Client: A lone phenylalanine is the only aromatic residue in this site of strands and loops. The target is an aldehyde ferredoxin oxidoreductase N-terminal domain-containing protein from unclassified Thermoplasmata: MASGAAKVAYGSFLGTGAALTVKTPGFRPRYVRIVNGTGPNAEWFESMADDTAVKHAQTGATTLLTSDGITPLADGFGVGADADLNAAGEVVHFMATE

The starting binder is an antibody Fv, numbered sequentially along each chain: VH: QVQLQESGPGLVKPSETLSLTCTVSGFSIYGSILHWVRQAPGKGLEWLGVIDYLGRTLYNTPFTSRLTISVDTSKNQFSLKLSSVTAADTAVYYCARSINQALAHWGQGTLVTVSS VL: EIVLTQSPDFQSVTPKEKVTITCRASQSIKTYLHWYQQKPDQSPKLLIKHASELVSGIPSRFSGSGSGTDFTLTINSLEAEDAATYYCQQHLKHPETFGQGTKLEIK

Backbone model:
């Protein structure tokens, strides 16, 4: 029996404060992690609704982002307007897995 | 002792390209984010654009066709080119480093005059 | 584009007085607003970040407040050296924008 390895992409994008797409993965992710260099981070799992995320504050508090979050796309993912994920002029890092 | 220093010609003829360099020291250019801001004589601050150390840029809307911002990490330099200049482009040009989205460190600025 | 409108454009002030400068955003920018001071012939200097966070080394007579669309910079006991032009800046949405400036002069 052969098994395939899941694709993984690492990268970053420059935030705009408006919904944007990140197509550098080249595949539809089942998991996305976003790390803002200022401390907040967020995750999206395939079982979650589009445009949502589990957001982790710098203090460790966890909240559910119910809009302006992460949406899987055929070749990457969308990021909504949430300031912790996508503020203008901020470099935001990510990991996406298939 | 973070330092940013703008340099370039102080006089540029109309229709030509304004070209400036921002030389940085006292911090790592890797991971850095740099903005260009200008100020016409007697006027307010005007945001021009931003670049990260990978060369990704965002430009203010009126400038998208004329403005190019670039980075040369081997020289610790960021550059600005503004094409097709007019007298309206006469200003003091600043480079500024952002930390947590705030412009924490500014260069001294350099006056560029656009005149025949 | 988010427009930042400062008030007043100009104010002549007396030392020791409390001075209040406002910045109003055309849409909510939460707390993603900074304040800068620019003295004549100098570069801007960051005073307040994220609406209310005083930058290290800035005198405690300066304070900032507000969220959403209405923001205030306050100088509680004005000193002569505070004569300058003050700018607000938003950094939530592209393009990043500055207010038009508020100039304070000493009477």
């Amino acid at each position: 029996m052969a098994s395939g390895a899941a694709k993984v992409a690492y990268g970053s994008f420059l935030g705009t404060g408006a919904a944007l797409t990140v197509k550098t993965p080249g595949f539809r992710p089942r998991y996305v992690r976003i790390v803002n260099g200022t401390g907040p981070n967020a995750e999206w799992f395939e079982s979650m609704a589009d445009d949502t995320a589990v957001k982790h504050a710098q203090t460790g508090a966890t909240t559910l982002l119910t809009s302006d979050g992460i949406t899987p796309l055929a070749d990457g993912f969308g990021v909504g307007a949430d300031a912790d994920l996508n503020a203008a002029g901020e470099v935001v890092h990510f990991m996406a897995t298939e | 002792q973070v330092q940013l220093q703008e340099s370039g010609p102080g006089l540029v003829k109309p229709s030509e390209t304004l070209s400036l360099t921002c030389t940085v020291s006292g911090f790592s250019i890797y991971g850095s984010i740099l903005h260009w801001v200008r100020q016409a004589p007697g006027k307010g601050l005007e945001w021009l654009g931003v670049i990260d150390y990978l060369g990704r840029t965002l430009y203010n809307t009126p400038f998208t066709s004329r403005l190019t911002i670039s980075v040369d990490t081997s020289k610790n330099q960021f550059s600005l080119k503004l094409s097709s200049v007019t007298a309206a482009d006469t200003a003091v040009y600043y480079c500024a480093r952002s930390i947590n989205q705030a412009l924490a460190h500014w260069g001294q600025g350099t006056l560029v005059t656009v005149s025949s | 584009e988010i427009v930042l409108t400062q008030s007043p454009d100009f104010q002549s002030v007396t030392p020791k007085e409390k001075v209040t400068i406002t910045c109003r955003a055309s849409q909510s920018i939460k707390t993603y607003l900074h304040w800068y001071q620019q003295k004549p012939d100098q570069s801007p200097k960051l005073l307040i970040k994220h609406a209310s966070e005083l930058v290290s080394g800035i005198p405690s007579r300066f304070s900032g407040s507000g969220s959403g669309t209405d923001f205030t910079l306050t100088i509680n006991s004005l000193e002569a050296e505070d004569a300058a032009t003050y700018y607000c800046q938003q950094h939530l949405k592209h393009p990043e924008t500055f207010g038009q400036g508020t100039k304070l002069e000493i009477k």

Consultant: Everything I say about binding comes from computed structures and outcomes, not measurements. I label antibody residues heavy or light; the rest belong to the target.

Client: Heavy Asn100, in CDR-H3, rests against Thr38. What does heavy Asn100Leu do?

Consultant: It is predicted to be neutral, so the start remains the working design. Leucine also meets Thr38, suggesting that this contact needs no amide.

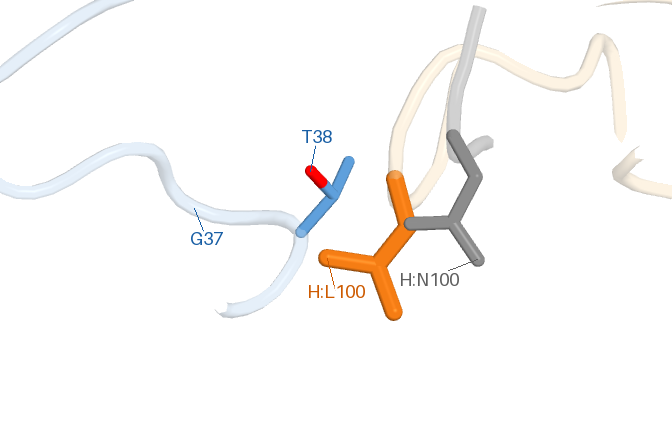
Heavy Asn100Leu beside Gly37 and Thr38, with the old side chain gray, the new one orange and target residues blue. Throughout, dashed lines are the polar contacts of just the one model drawn; the text follows the consensus of the predictions, so the two can differ.

Client: And heavy Asp52Val? That CDR-H2 aspartate touches Val91.

Consultant: It scores far below the working design, with no reliable placement on the target. A hydrophobic neighbor makes valine look reasonable, but the aspartate's charge or shape may matter more.

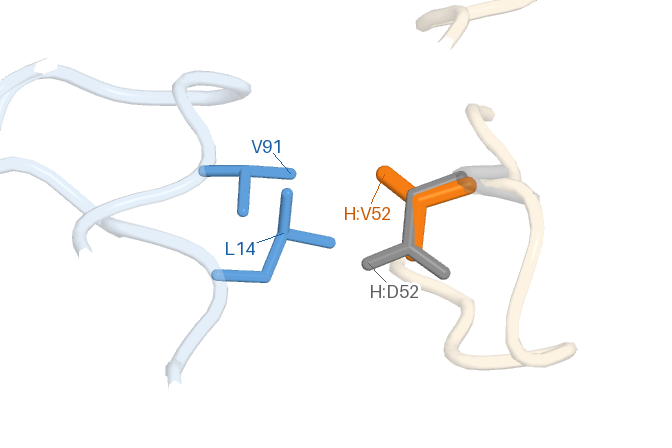
Heavy Asp52Val overlaid on the working design's pose, with Leu14 and Val91.

Client: Heavy Arg56 lies along Ser12, Phe13 and Leu14, hydrogen-bonding to the serine's backbone and side chain. What about heavy Arg56Tyr?

Consultant: That is expected to hurt badly, and the binding arrangement becomes uncertain. A rigid ring probably cannot reproduce arginine's reach and multiple hydrogen-bond donors.

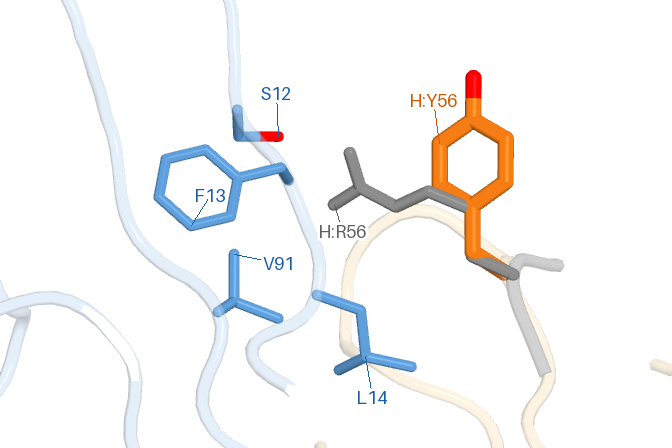
Heavy Arg56Tyr overlaid on the working design's pose, with Ser12, Phe13, Leu14 and Val91.

Client: Next door, heavy Thr57 only grazes Leu14. How does heavy Thr57Val fare?

Consultant: It scores about level and is not kept. The similarly shaped valine stays just as peripheral, so the hydroxyl seems dispensable.

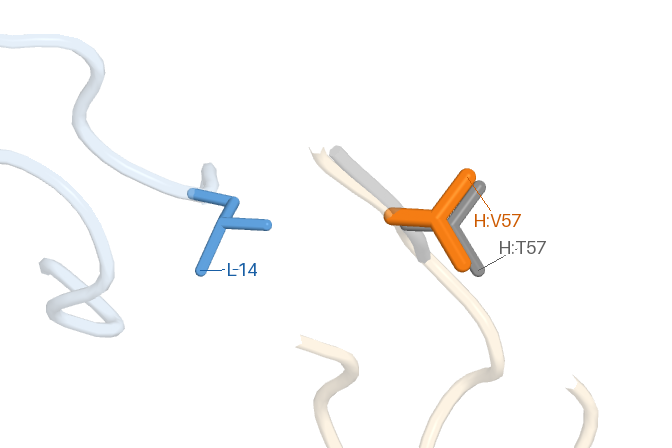
Heavy Thr57Val near Leu14.

Client: Heavy Leu58Glu replaces a side chain that sits against Leu14 and Thr16. What follows?

Consultant: It is predicted to be strongly deleterious. No dependable complex emerges, perhaps because burying a carboxylate against this largely nonpolar patch is costly.

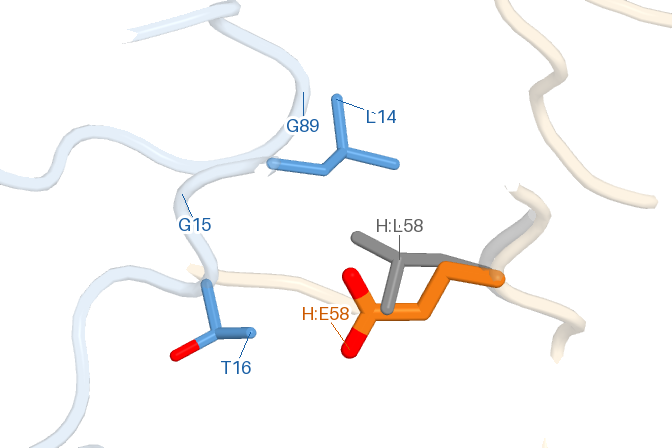
Heavy Leu58Glu overlaid on the working design's pose, with Leu14, Gly15, Thr16 and Gly89.

Client: In CDR-L3, light His94 shares a backbone-to-backbone hydrogen bond with Thr16. What of light His94Tyr?

Consultant: It scores below the working design, and its position on the target is doubtful. Although that bond uses no side-chain atoms, a larger ring might crowd the backbones apart.

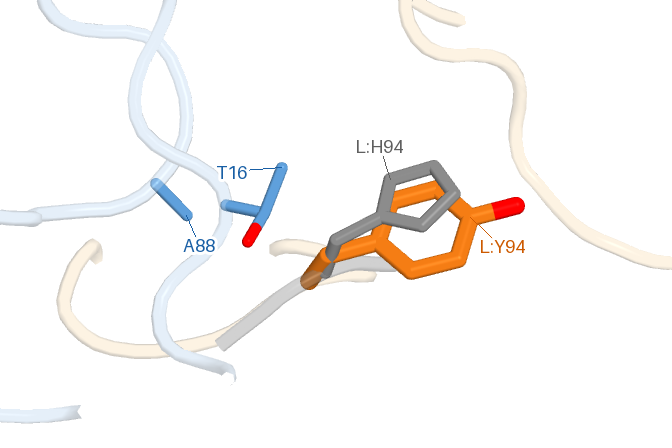
Light His94Tyr with Thr16 and Ala88.

Client: Heavy Ile33, in CDR-H1, presses on Glu90 and Val91. How about heavy Ile33His?

Consultant: It is expected to hurt greatly, leaving no trustworthy contacts to describe. A flat, polar ring is probably a poor stand-in for branched hydrocarbon against Val91.

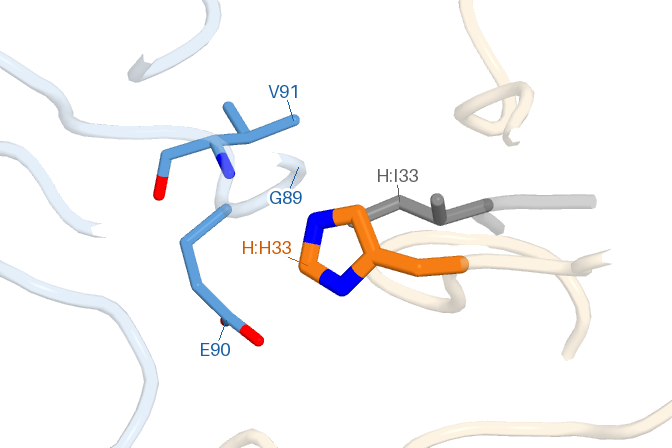
Heavy Ile33His with Gly89, Glu90 and Val91.

Client: Back at the asparagine touching Thr38, what does heavy Asn100Glu do?

Consultant: It is predicted to be neutral and is left out. Glutamate keeps the contact, so this position appears to accept polar, hydrophobic and acidic side chains alike.

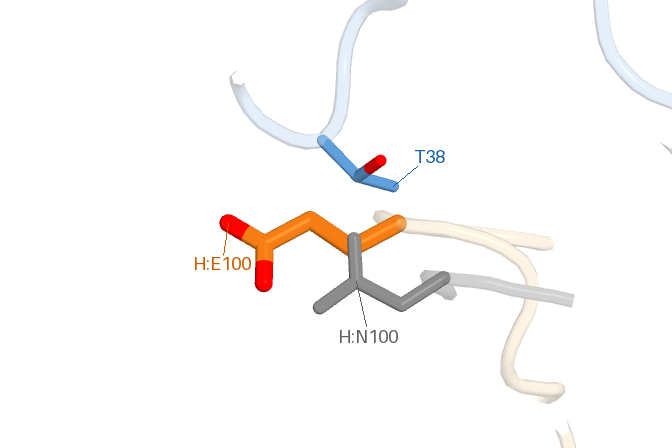
Heavy Asn100Glu beside Thr38.

Client: And heavy Asp52Met, at the aspartate against Val91?

Consultant: This variant scores far below the working design and has no convincing pose. With both flexible methionine and branched valine disfavored, I infer a preference for something short and polar.

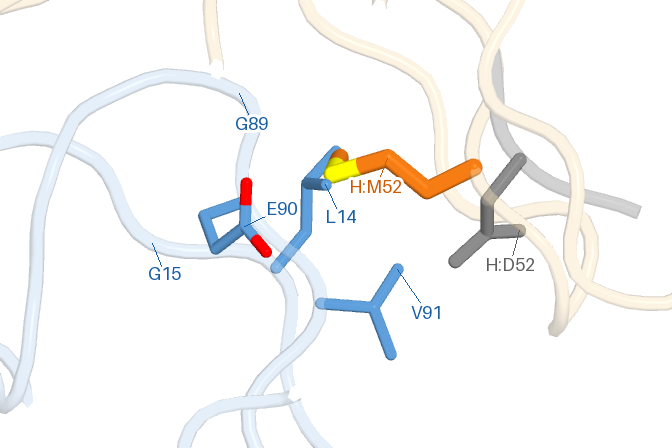
Heavy Asp52Met overlaid on the working design's pose, with Leu14, Gly15, Gly89, Glu90 and Val91.

Client: What about light His94Leu, at the histidine whose backbone bonds to Thr16?

Consultant: It is expected to help, and the variant becomes the working design. Leucine keeps that bond and nestles against Thr16 and Ala88, plausibly fitting better than a ring. The backbone of Ala88 also gains a hydrogen bond from heavy Gln101 while losing one with light Leu92.

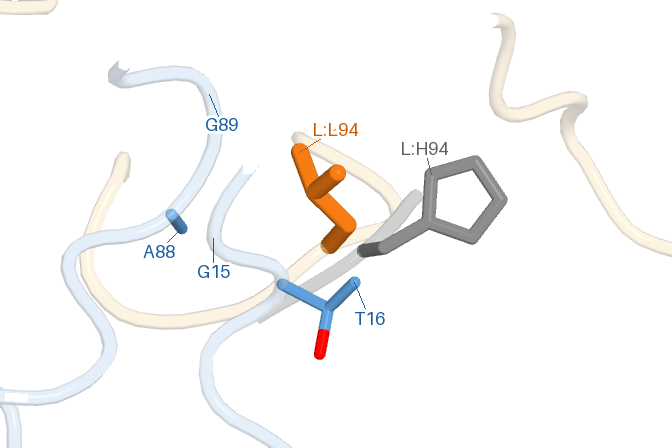
Light His94Leu with Gly15, Thr16, Ala88 and Gly89.

Client: Light His91 just brushes Ala88. How does light His91Ser compare?

Consultant: It scores about the same and is not adopted. Serine hardly reaches Ala88 either, and a hydrogen bond between light Tyr32 and Asp84 disappears at no evident cost.

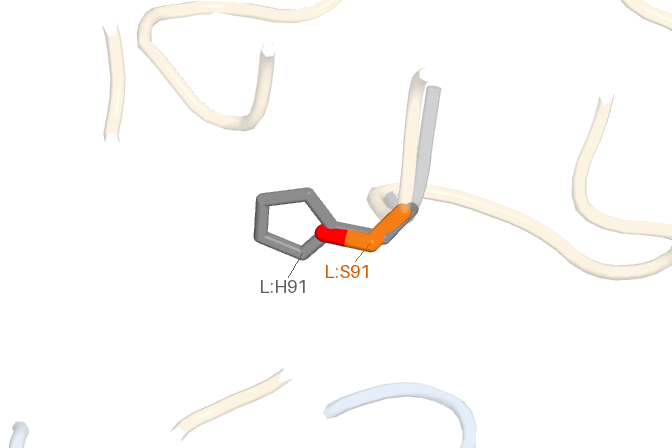
Light His91Ser, with no target residue close enough to draw.

Client: Light Leu92 leans on Ala83. What happens with light Leu92Tyr?

Consultant: The substitution is predicted to be neutral, so leucine stays. Tyrosine meets the same alanine, which may offer little extra surface for a ring.

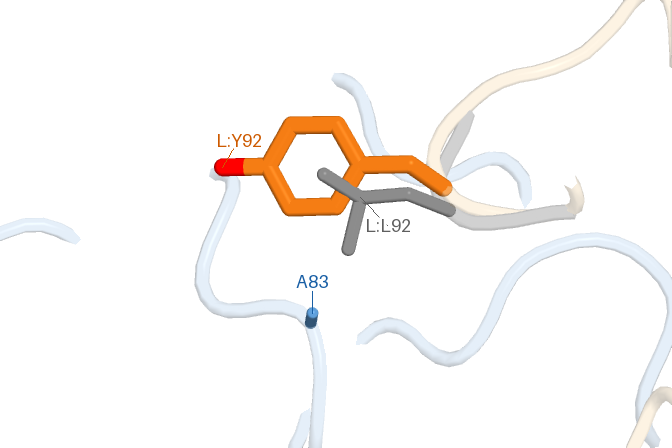
Light Leu92Tyr beside Ala83.

Client: And light Leu94Asn, replacing the leucine now against Thr16 and Ala88?

Consultant: It scores level with the working design, which keeps leucine. The backbone bond survives, but the side-chain packing goes, as do heavy Ile33's contact with Glu90 and heavy Gln101's bond to Ala88. Heavy Arg56 picks up Leu14, and light Lys30 forms a salt bridge with Asp84 while approaching the like-charged Lys55. These shifts may cancel, or modest size may matter more here than hydrophobicity.

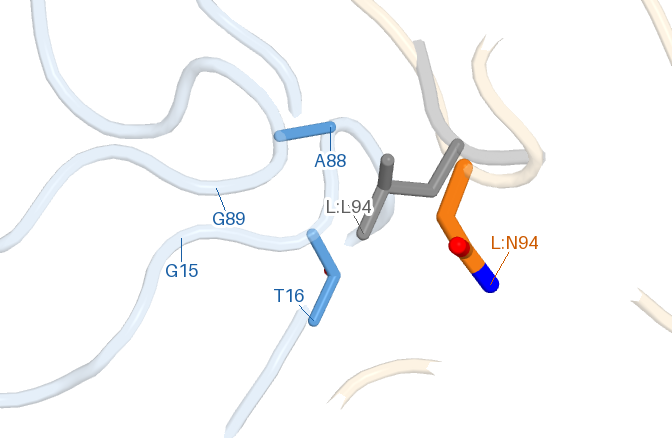
Light Leu94Asn with Gly15, Thr16, Ala88 and Gly89.

Client: Heavy Arg56 currently bonds to Ser12 and touches Phe13. What does heavy Arg56Gly do?

Consultant: It is predicted to be severely deleterious, with no settled binding mode. Since tyrosine also fares badly, the likely common cause is losing arginine's hydrogen bonds to Ser12.

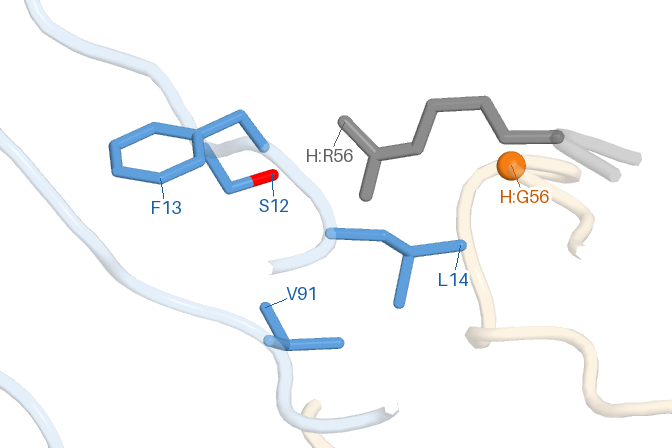
Heavy Arg56Gly with Ser12, Phe13, Leu14 and Val91.

Client: Light Glu96 has no consistent contact with the target. What about light Glu96Tyr?

Consultant: It scores far above the working design and is carried forward. Tyrosine lies against Ala88 and hydrogen-bonds to its backbone. The ring probably bridges a gap, and removing a negative charge near a site containing Asp84 and Glu90 may contribute.

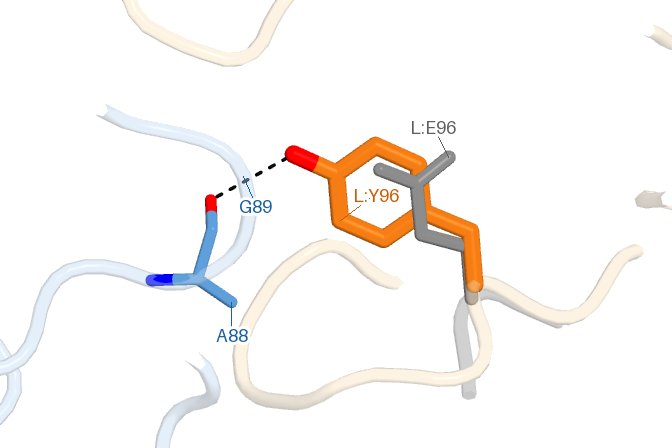
Light Glu96Tyr with Ala88 and Gly89.

Client: How does heavy Leu58Tyr fare, at the leucine touching Leu14 and Thr16?

Consultant: It is predicted to be beneficial and joins the working design. Tyrosine retains only Thr16, while heavy Arg56 regains Leu14. Given the glutamate result, a large uncharged side chain seems to suit this patch, though the contacts do not fully explain the gain.

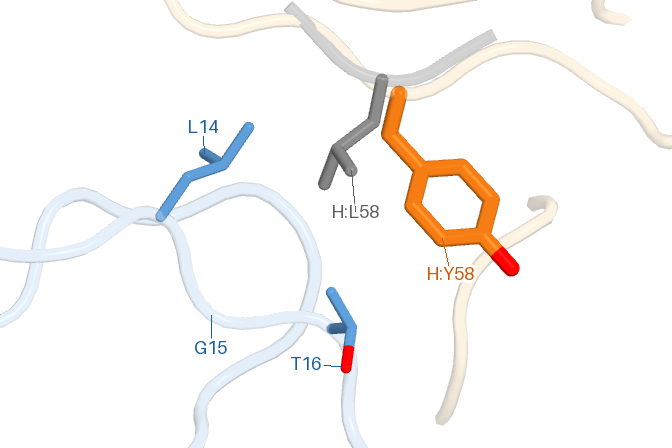
Heavy Leu58Tyr with Leu14, Gly15 and Thr16.

Client: And light His91Tyr, at the histidine skimming Ala88?

Consultant: It is expected to make little difference, so histidine stays. Tyrosine, like serine, remains marginal to Ala88, suggesting that size counts for little here.

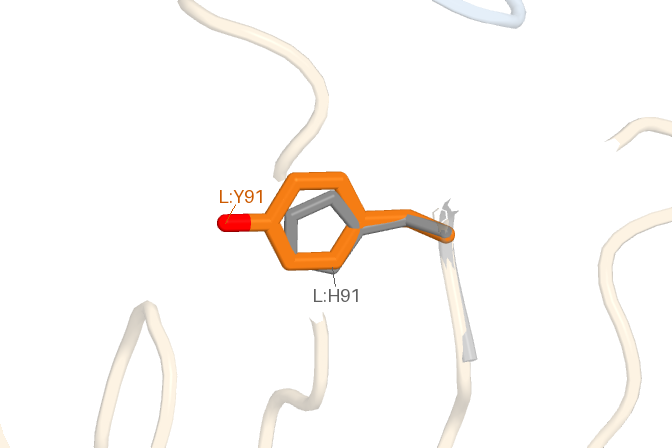
Light His91Tyr, with no target residue close enough to draw.

Client: Which design comes out best overall?

Consultant: The one carrying light His94Leu + light Glu96Tyr + heavy Leu58Tyr. It scores far above the start and has a confidently predicted interface. Its sequence is: VH: QVQLQESGPGLVKPSETLSLTCTVSGFSIYGSILHWVRQAPGKGLEWLGVIDYLGRTYYNTPFTSRLTISVDTSKNQFSLKLSSVTAADTAVYYCARSINQALAHWGQGTLVTVSS VL: EIVLTQSPDFQSVTPKEKVTITCRASQSIKTYLHWYQQKPDQSPKLLIKHASELVSGIPSRFSGSGSGTDFTLTINSLEAEDAATYYCQQHLKLPYTFGQGTKLEIK

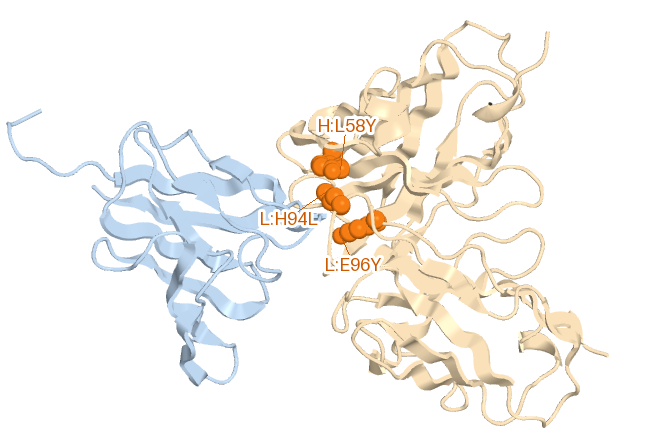
The whole final complex, with the target pale blue, the binder pale orange and side chains that differ from the start as orange spheres.

Client: So what does this target want from a binder?

Consultant: The predictions favor hydrogen bonds to its exposed backbone at Ser12, Thr16 and Ala88, supported by close packing. On the heavy chain, that means arginine at 56 reaching Ser12 and Phe13, branched isoleucine at 33 and short, polar aspartate at 52 against Val91, and tyrosine at 58 over Thr16. Heavy Gln101 also engages Ala88 and Glu90, though no variant tests it. On the light chain, they favor tyrosine at 96 to reach Ala88, and a medium, nonaromatic residue such as leucine or asparagine at 94.

They argue against replacing heavy Arg56, and against hydrophobic residues at heavy 52, histidine at heavy 33, rings at light 94, and glutamate at heavy 58 or light 96. Heavy 57 and 100 and light 91 and 92 tolerate the substitutions tried, with no predicted gain in binding.